# Editing an antibody against a bacterial DUF1877 family protein

The target is a bacterial DUF1877 family protein: MGILTNIVAAEEDEIAAIGESLRPVDEWSGIERRGIDTAKIATLHCLLTGDEFEEAIGAYEPVYVADEGAVVLRIADEVMERLATLDEDALDLVAGELAATEEYELEQWDAEDVQALVMDLADLARLADSQGQSLFVWMHPLLT

The starting antibody Fv, numbered sequentially along each chain, is: VH: QVQLQESGPGLVKPSETLSLTCTVSGYSITDDLKWNWIRQPFGKGLEWMGYINLDGKTYFNPSLKNRVTISRDTSKNQFSLKLSSVTAADTAVYYCARKPLFNAGLYWGQGTTVTVSS VL: DIQMTQSPSSLSASVGDRVTITCRASQDIYNFLNWYQQKPGKAPKLLIYYAKKLESGVPSRFSGSGSGTDYTFTISSLQPEDIATYFCQQRYSRNYTFGGGTKLEIK

Backbone model:
Amino acid sequence: MGILTNIVAAEEDEIAAIGESLRPVDEWSGIERRGIDTAKIATLHCLLTGDEFEEAIGAYEPVYVADEGAVVLRIADEVMERLATLDEDALDLVAGELAATEEYELEQWDAEDVQALVMDLADLARLADSQGQSLFVWMHPLLT
Amino acid sequence: QVQLQESGPGLVKPSETLSLTCTVSGYSITDDLKWNWIRQPFGKGLEWMGYINLDGKTYFNPSLKNRVTISRDTSKNQFSLKLSSVTAADTAVYYCARKPLFNAGLYWGQGTTVTVSS
Amino acid sequence: DIQMTQSPSSLSASVGDRVTITCRASQDIYNFLNWYQQKPGKAPKLLIYYAKKLESGVPSRFSGSGSGTDYTFTISSLQPEDIATYFCQQRYSRNYTFGGGTKLEIK
């Protein structure tokens, strides 16, 4: 099952606008990828916070569900803080560990793709932190 | 080369508090994800007791949570276990163990035997 | 709590034999499972992590497989130094739990 994913920096009161958007990166600073689902976000959360997967996945209840099927998650503050403050060597380690997880290997994300994602997320987190914003994950089903 | 060494009294009286220290050498305890205590009663399986996370938060096995305390002393590069109100059932080999990365397994100390007896 | 049922509890095999040990979890653990070797009087040593990934320095005769609730540890050609007790461990949940162990002996 394919999904389109936008991860954007935004204000808390913009959640509904994000969820109703056809493509949030047209309106908010962010990144676009395919196939980043809740499990992949929870795996990143584990690597950054030390939570085990059961605890991490439980933190990601949708904050918005659009009638057309888009789902919005709020990235935990602790995850954004870690992304914004880790240096490049620490981010490289996180990317390497992330690429070794089943969530990424089974969908054939190579190590370079995962590193690019982590570095782009770190850049976005720094932007959001500088502006007092949060990070939101918009997921839209591509099929059925 | 990271080494973990458990230390503490080998004999503890019933109803008293068991106290163990894990001394870590070759690595800073603030750099790894989790620092664990695990025990193995003689002839029985391994039981996870709890860990201290990299941010200093602690988590315990629910079956033991009212009796277990885990703490760390970063200046001595040590972390410690206290188990209160011990009985003969608490007689076991006690291991400290580190989990350096999320994907990593556990890397164990040598273990120390604690006997609970009058 | 996630219960880990490991079988067999003991096993005797000849040098060169293929040895298989299984762990069943009481629920899906999404490959968050490790395998350890414990020689008599020694601490456990990590062999396999994340169900199937071989720890650095561990001989390639050791392997792990499985998914969901059913996981398998294999020694492809048993060697004399493989005498030990083997354990699985789940780490899907914060409350880590272990299999009961398999004592491996060589005939």
């Amino acid at each position: 099952m394919g999904i389109l994913t936008n991860i954007v920096a935004a204000e808390e009161d913009e959640i509904a606008a994000i969820g109703e958007s056809l493509r949030p990166v047209d309106e908010w600073s962010g990144i676009e990828r395919r196939g980043i689902d809740t499990a992949k976000i929870a795996t990143l959360h584990c690597l950054l916070t030390g939570d085990e997967f059961e605890e991490a996945i439980g933190a990601y209840e949708p904050v918005y569900v659009a009638d057309e099927g888009a789902v919005v998650l709020r990235i935990a503050d602790e995850v954004m803080e870690r992304l914004a403050t880790l240096d490049e060597d620490a981010l490289d380690l996180v990317a390497g560990e992330l690429a070794a997880t089943e969530e990424y290997e089974l969908e054939q994300w190579d190590a370079e793709d995962v590193q690019a994602l982590v570095m782009d997320l770190a850049d976005l987190a720094r932007l959001a932190d500088s502006q007092g914003q949060s990070l939101f994950v918009w997921m839209h089903p591509l099929l059925t | 080369q990271v080494q973990l060494q458990e230390s503490g009294p080998g004999l503890v009286k019933p109803s008293e508090t068991l106290s163990l220290t894990c001394t870590v050498s070759g690595y800073s305890i603030t750099d790894d994800l989790k620092w664990n205590w695990i025990r193995q009663p003689f002839g029985k399986g391994l039981e996870w007791m709890g860990y201290i996370n990299l941010d200093g938060k602690t988590y315990f096995n629910p079956s033991l949570k009212n009796r277990v305390t885990i703490s760390r002393d970063t200046s001595k590069n040590q972390f410690s276990l206290k188990l209160s109100s011990v009985t003969a059932a608490d007689t076991a080999v006690y291991y400290c163990a580190r989990k350096p990365l999320f994907n990593a397994g556990l890397y164990w100390g040598q273990g120390t035997t604690v006997t609970v007896s009058s | 709590d996630i219960q880990m049922t490991q079988s067999p509890s003991s096993l005797s095999a000849s040098v060169g034999d293929r040895v298989t040990i299984t762990c069943r979890a009481s629920q899906d653990i999404y490959n968050f499972l490790n395998w350890y070797q414990q020689k008599p009087g020694k601490a456990p040593k990590l062999l396999i992590y994340y169900a199937k990934k071989l720890e650095s320095g561990v001989p390639s005769r050791f392997s792990g497989s499985g998914s969901g609730t059913d996981y398998t540890f294999t020694i492809s050609s048993l060697q004399p130094e493989d005498i030990a007790t083997y354990f699985c461990q789940q780490r899907y949940s914060r409350n880590y739990t272990f299999g009961g162990g398999t004592k491996l002996e060589i005939k």

Every structure and outcome here is computed, and none has been confirmed by experiment.

## Heavy F102V + light N95S

Heavy F102 rests against target C46 and L47 and hydrogen-bonds through its backbone to target E97, while light N95 has no lasting contact. What happens when both shrink?

The pair is predicted to be neutral, so the starting design remains the baseline. Heavy V102 touches target L47 and T101, and light S95 stays free. As the pose shifts, light N31 loses its hydrogen bond to target E102, heavy Y51 gains one to the target G50 backbone, and heavy K99 and light K53 form salt bridges with target E52 and E102, respectively. These gains may offset the losses.

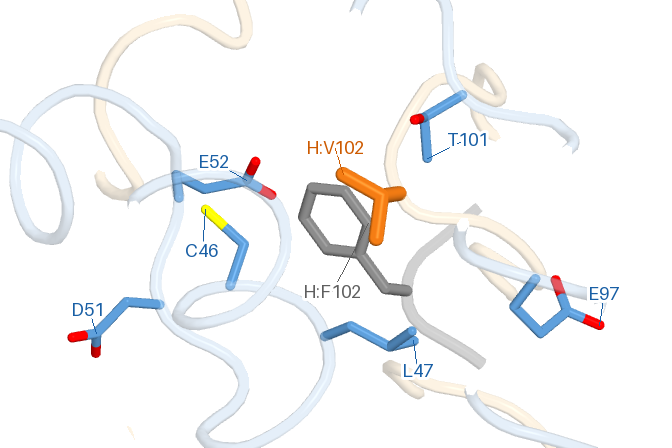
Heavy F102V near target C46, L47, E97 and T101, with the old side chain gray, the new one orange and target residues blue. These views use one predicted model apiece and draw its polar contacts as dashes; some don't hold up in repeat predictions, and the text doesn't count them.

## Heavy N53H + light K53W

Heavy N53 grazes target T49 and G50, and light K53 forms a salt bridge with target E105. How do rings fare at both positions?

The variant scores far below the baseline, and the model cannot place it reliably. Lost charge pairing or added bulk could be responsible.

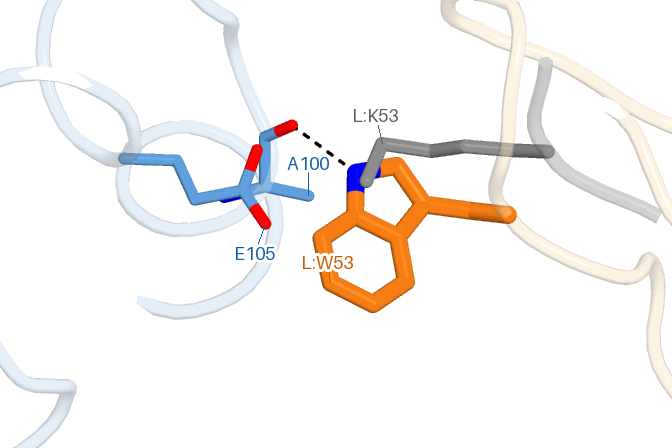
Light K53W with target A100 and E105.

## Light Y96W

Light Y96 lies against target E52 and hydrogen-bonds to it. What does a larger aromatic side chain do here?

Tryptophan is predicted to impair binding, and no dependable pose emerges. It can also donate a hydrogen bond, but its different shape probably cannot reproduce the placement of the tyrosine hydroxyl.

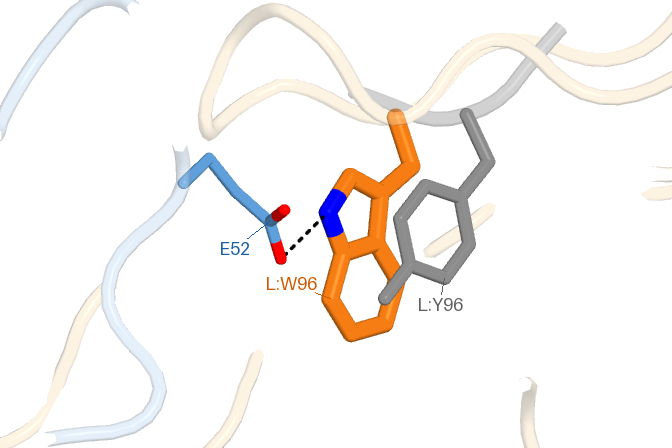
Light Y96W beside target E52.

## Light Y96E

What if the same tyrosine, the partner of target E52, becomes glutamate?

This edit is predicted to be strongly deleterious, leaving the pose uncertain. It likely sacrifices the ring and hydrogen bond while setting one negative charge against another.

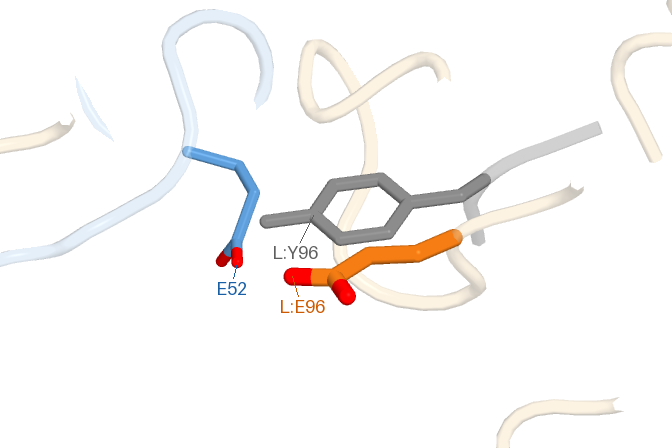
Light Y96E beside target E52.

## Light F32L + light Y92A

Light F32 and Y92 both press on target F53, and light Y92 also meets target E54 through packing and a hydrogen bond between backbones. What comes of giving both smaller, aliphatic side chains?

By the model, the variant is much less likely to bind. Its contacts cannot be assigned, but removing both rings plausibly strips away the hydrophobic cover over target F53.

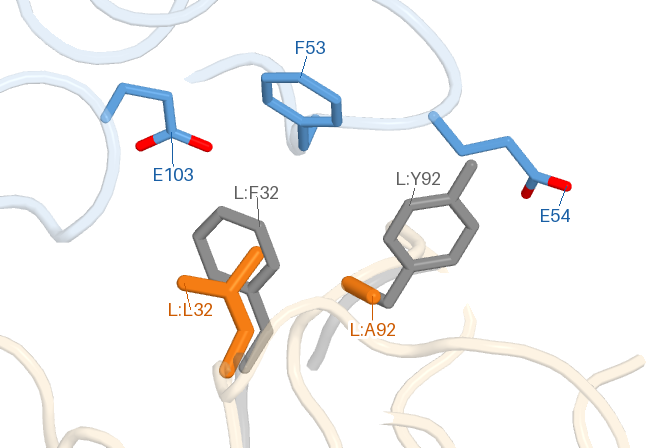
Light Y92A and F32L overlaid on the baseline pose, with target F53, E54 and E103.

## Heavy L101R + heavy F102K + heavy N103D + light Y96R

Heavy L101 brushes target E97, heavy F102 covers target C46 and L47, and heavy F102 and N103 hydrogen-bond with target E97. Light Y96 holds target E52. How does making all four charged turn out?

Predicted binding diminishes sharply, with no trustworthy pose. Although positive charges can complement an acidic surface, here they probably cost specific packing and hydrogen bonds.

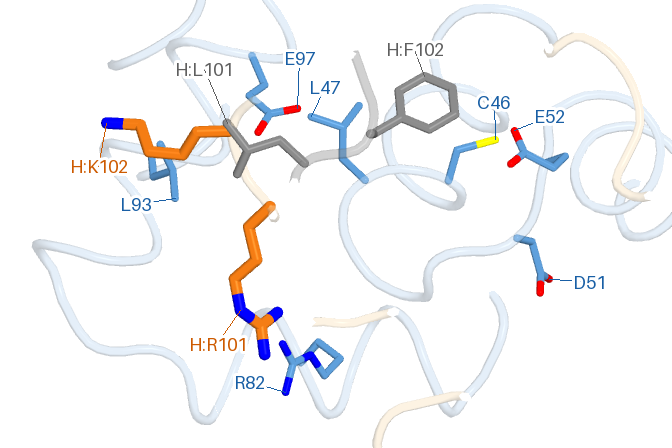
Heavy F102K and L101R overlaid on the baseline pose, near target C46, L47, R82 and E97.

## Heavy N53Y + light Y30S

Heavy N53 only skims target T49 and G50, as light Y30 does target E102. What follows from adding a tyrosine at one site and removing it at the other?

The pair scores below the baseline and has no settled placement. Such faint contacts explain little, though crowding near target T49 and G50 is possible.

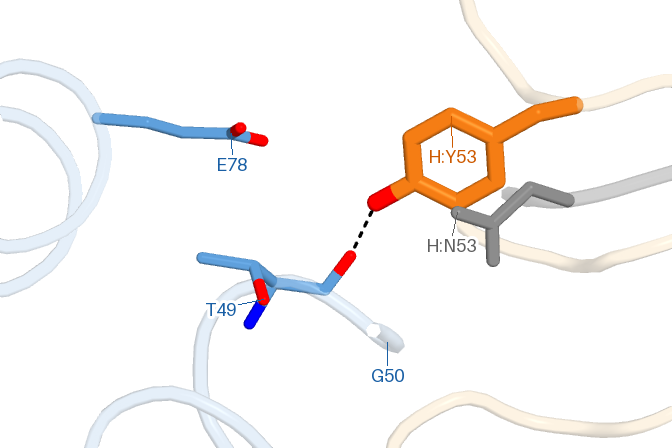
Heavy N53Y with target T49, G50 and E78.

## Heavy K34D + light Y50R + light R91Y + light Y96Q

Heavy K34 and light R91 form salt bridges with target E52, to which light Y96 hydrogen-bonds. Heavy K34 also bonds to the target G50 backbone, while light Y50 lies on target T101 and E102. What is the effect of replacing all four?

The combination is predicted to impair binding severely, and its geometry is unresolved. A likely cause is that target E52 loses three partners at once, one of them to a repelling aspartate.

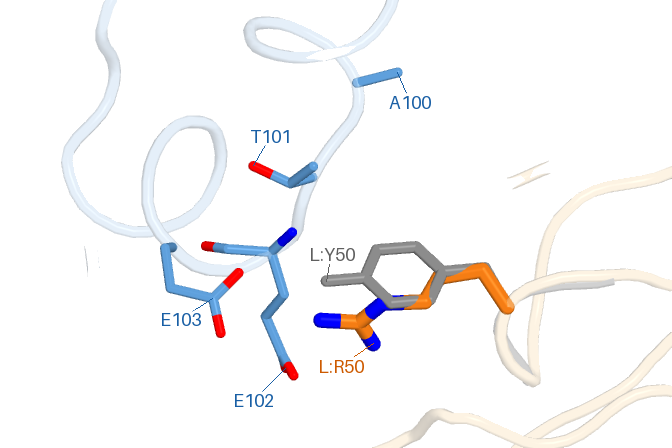
Light Y50R overlaid on the baseline pose, with target A100 through E103.

## Heavy F102T + light K53H + light R91V + light Y92K

The rings of heavy F102 and light Y92 sit on target C46 and L47 and on target F53 and E54, respectively. Light K53 pairs with target E105, and light R91 with target E52. Where do these four edits leave the antibody?

It scores far below the baseline, without a reliable pose. Giving up two rings and two salt bridges together may be too costly, though no single edit can be blamed.

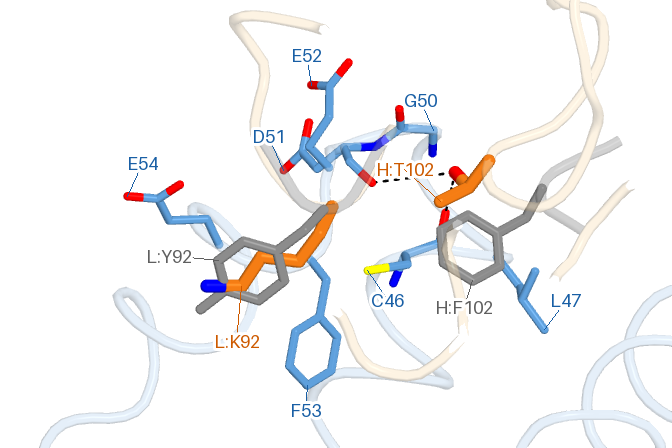
Heavy F102T and light Y92K with target C46, L47, F53 and E54.

## Light Y30S + light Y50D

Light Y30 grazes target E102, while light Y50 rests on target T101 and E102 and bonds to the latter's backbone. What happens when these tyrosines become serine and aspartate?

The pair is predicted to improve binding and becomes the baseline. Neither new residue keeps a steady contact, but light S93 gains a hydrogen bond to target E55. Smaller side chains may let the light chain settle differently, although the contacts do not really explain the gain.

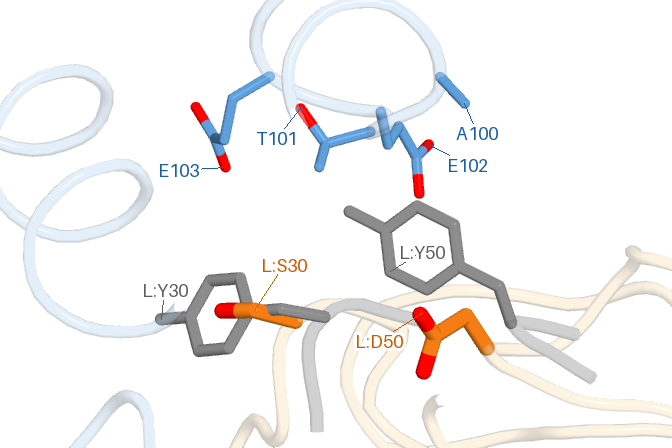
Light Y50D and Y30S with target A100 through E103.

## Light S93K

Light S93 now sits against target E54 and hydrogen-bonds to both it and target E55. How does lysine fare beside these two acids?

The edit is predicted to be highly deleterious, and no clear pose is found. Despite its complementary charge, lysine is probably too long for a spot where a short hydroxyl fits.

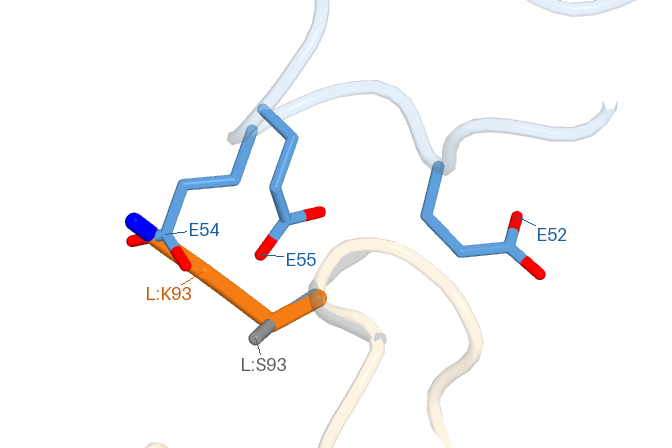
Light S93K overlaid on the baseline pose, with target E52, E54 and E55.

## Heavy D55S + heavy L101R + heavy F102K + light Y96R

In this baseline, heavy D55 has no stable contact, and heavy L101 lightly touches target L47, T49, G50 and R82. Heavy F102 leans on target V94 and E97, and light Y96 still holds target E52. What does removing an acid and adding three bases do?

The model finds binding far less likely and gives no firm placement. Three edits recur from the earlier all-charged variant, again suggesting that net charge cannot replace local fit.

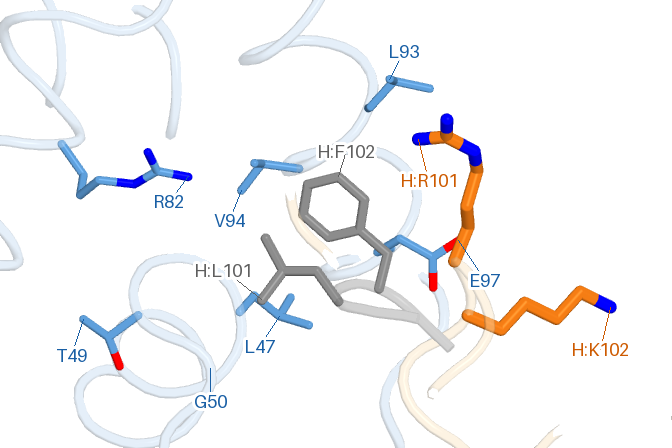
Heavy L101R and F102K overlaid on the baseline pose, near target L47, R82, V94 and E97.

## Heavy L54Y

Heavy L54, in CDR-H2, makes no persistent contact with the target. What changes with tyrosine there?

This edit is predicted to boost binding and joins the baseline. Heavy Y54 packs against target R82. Aromatic rings pair well with arginine's flat, charged end, so this added contact plausibly explains the gain.

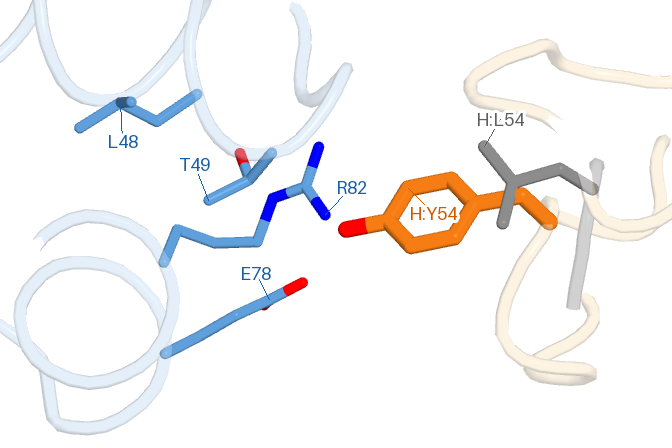
Heavy L54Y with target L48, T49, E78 and R82.

## Light R91S

Light R91 lies along target E52 and forms a salt bridge with it. What if serine takes its place?

The variant falls far below the baseline in the prediction. Light S91 scarcely reaches target E52, and light S93 loses its bond to target E55. Removing the salt bridge with no compensating edit is the likely cost.

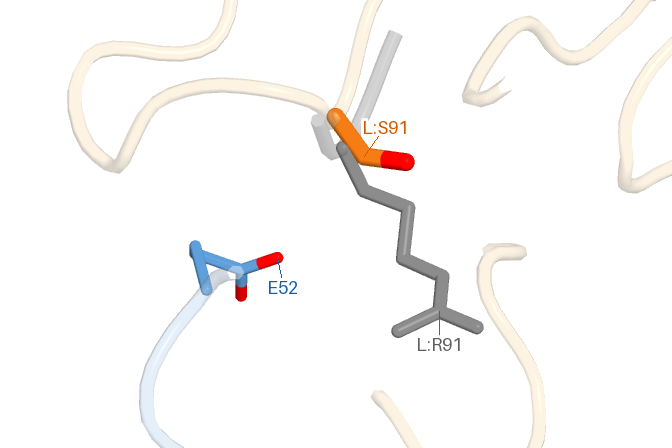
Light R91S beside target E52.

## Heavy W35L + heavy K99R + light R91T + light Y92F

Heavy W35 has no steady target contact, heavy K99 and light R91 both form salt bridges with target E52, and light Y92 meets target F53 and E54 through packing and backbone bonds. How does this set of edits compare?

It is predicted to be beneficial and is carried forward. Heavy R99 keeps its salt bridge, light F92 preserves the tyrosine's contacts, light T91 hardly touches target E52, and heavy L35 stays uninvolved.

Elsewhere, heavy Y54 and N103 gain hydrogen bonds to the backbones of target L48 and E97, respectively. Heavy F102 trades target L93 and V94 for C46, and light S93 loses its bond to target E55. Heavy R99 or the new heavy-chain contacts may make up for losing light R91, but no variant separates their contributions.

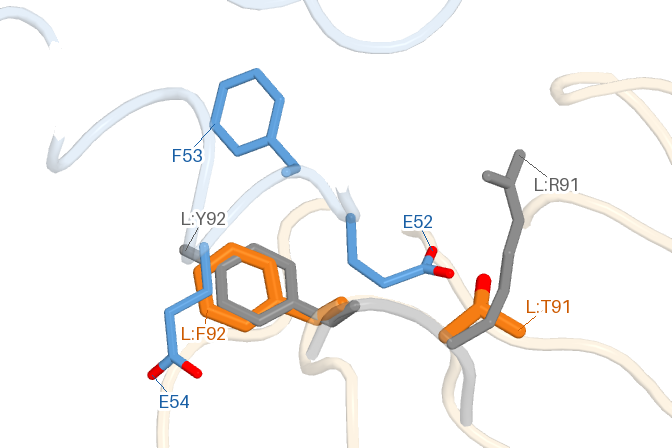
Light Y92F and R91T with target E52, F53 and E54.

## The resulting design and what the target wants

The best design carries heavy W35L + L54Y + K99R and light Y30S + Y50D + R91T + Y92F. By the model, it is far more likely to bind than the start, and its interface is confidently predicted.

Its sequence is: VH: QVQLQESGPGLVKPSETLSLTCTVSGYSITDDLKLNWIRQPFGKGLEWMGYINYDGKTYFNPSLKNRVTISRDTSKNQFSLKLSSVTAADTAVYYCARRPLFNAGLYWGQGTTVTVSS VL: DIQMTQSPSSLSASVGDRVTITCRASQDISNFLNWYQQKPGKAPKLLIYDAKKLESGVPSRFSGSGSGTDYTFTISSLQPEDIATYFCQQTFSRNYTFGGGTKLEIK

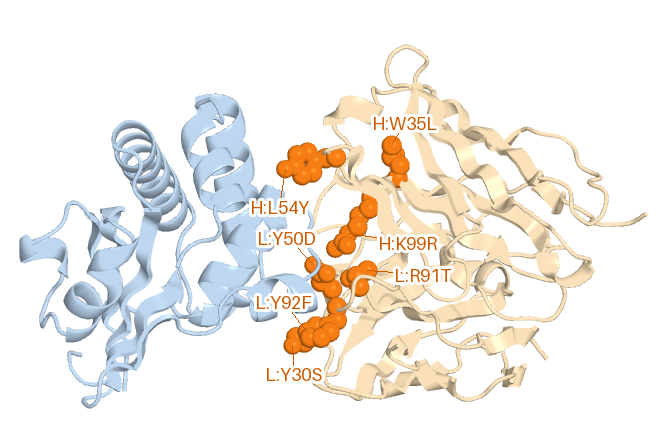
The final complex, with the target pale blue, the binder pale orange and side chains that differ from the start as orange spheres.

The predictions favor surrounding target E52 with positive charges and a hydrogen-bond donor, here heavy K34, heavy R99 and light Y96. They also favor aromatic rings at light 32 and 92 against target F53, where the hydroxyl at light 92 appears dispensable, and a small polar residue at light 93 beside target E54. Tyrosine is favored at heavy 54, where it ends up hydrogen-bonding to target L48, E78 and R82. Near target C46 and L47, heavy 102 appears to suit a hydrophobic side chain, though it is never edited alone.

The predictions argue against tryptophan or glutamate at light 96, lysine at light 93, dropping a salt bridge to target E52 without compensation, and exchanging several packing residues for charged ones. Acidic as this site is, they favor positive charge only where the side chain also fits.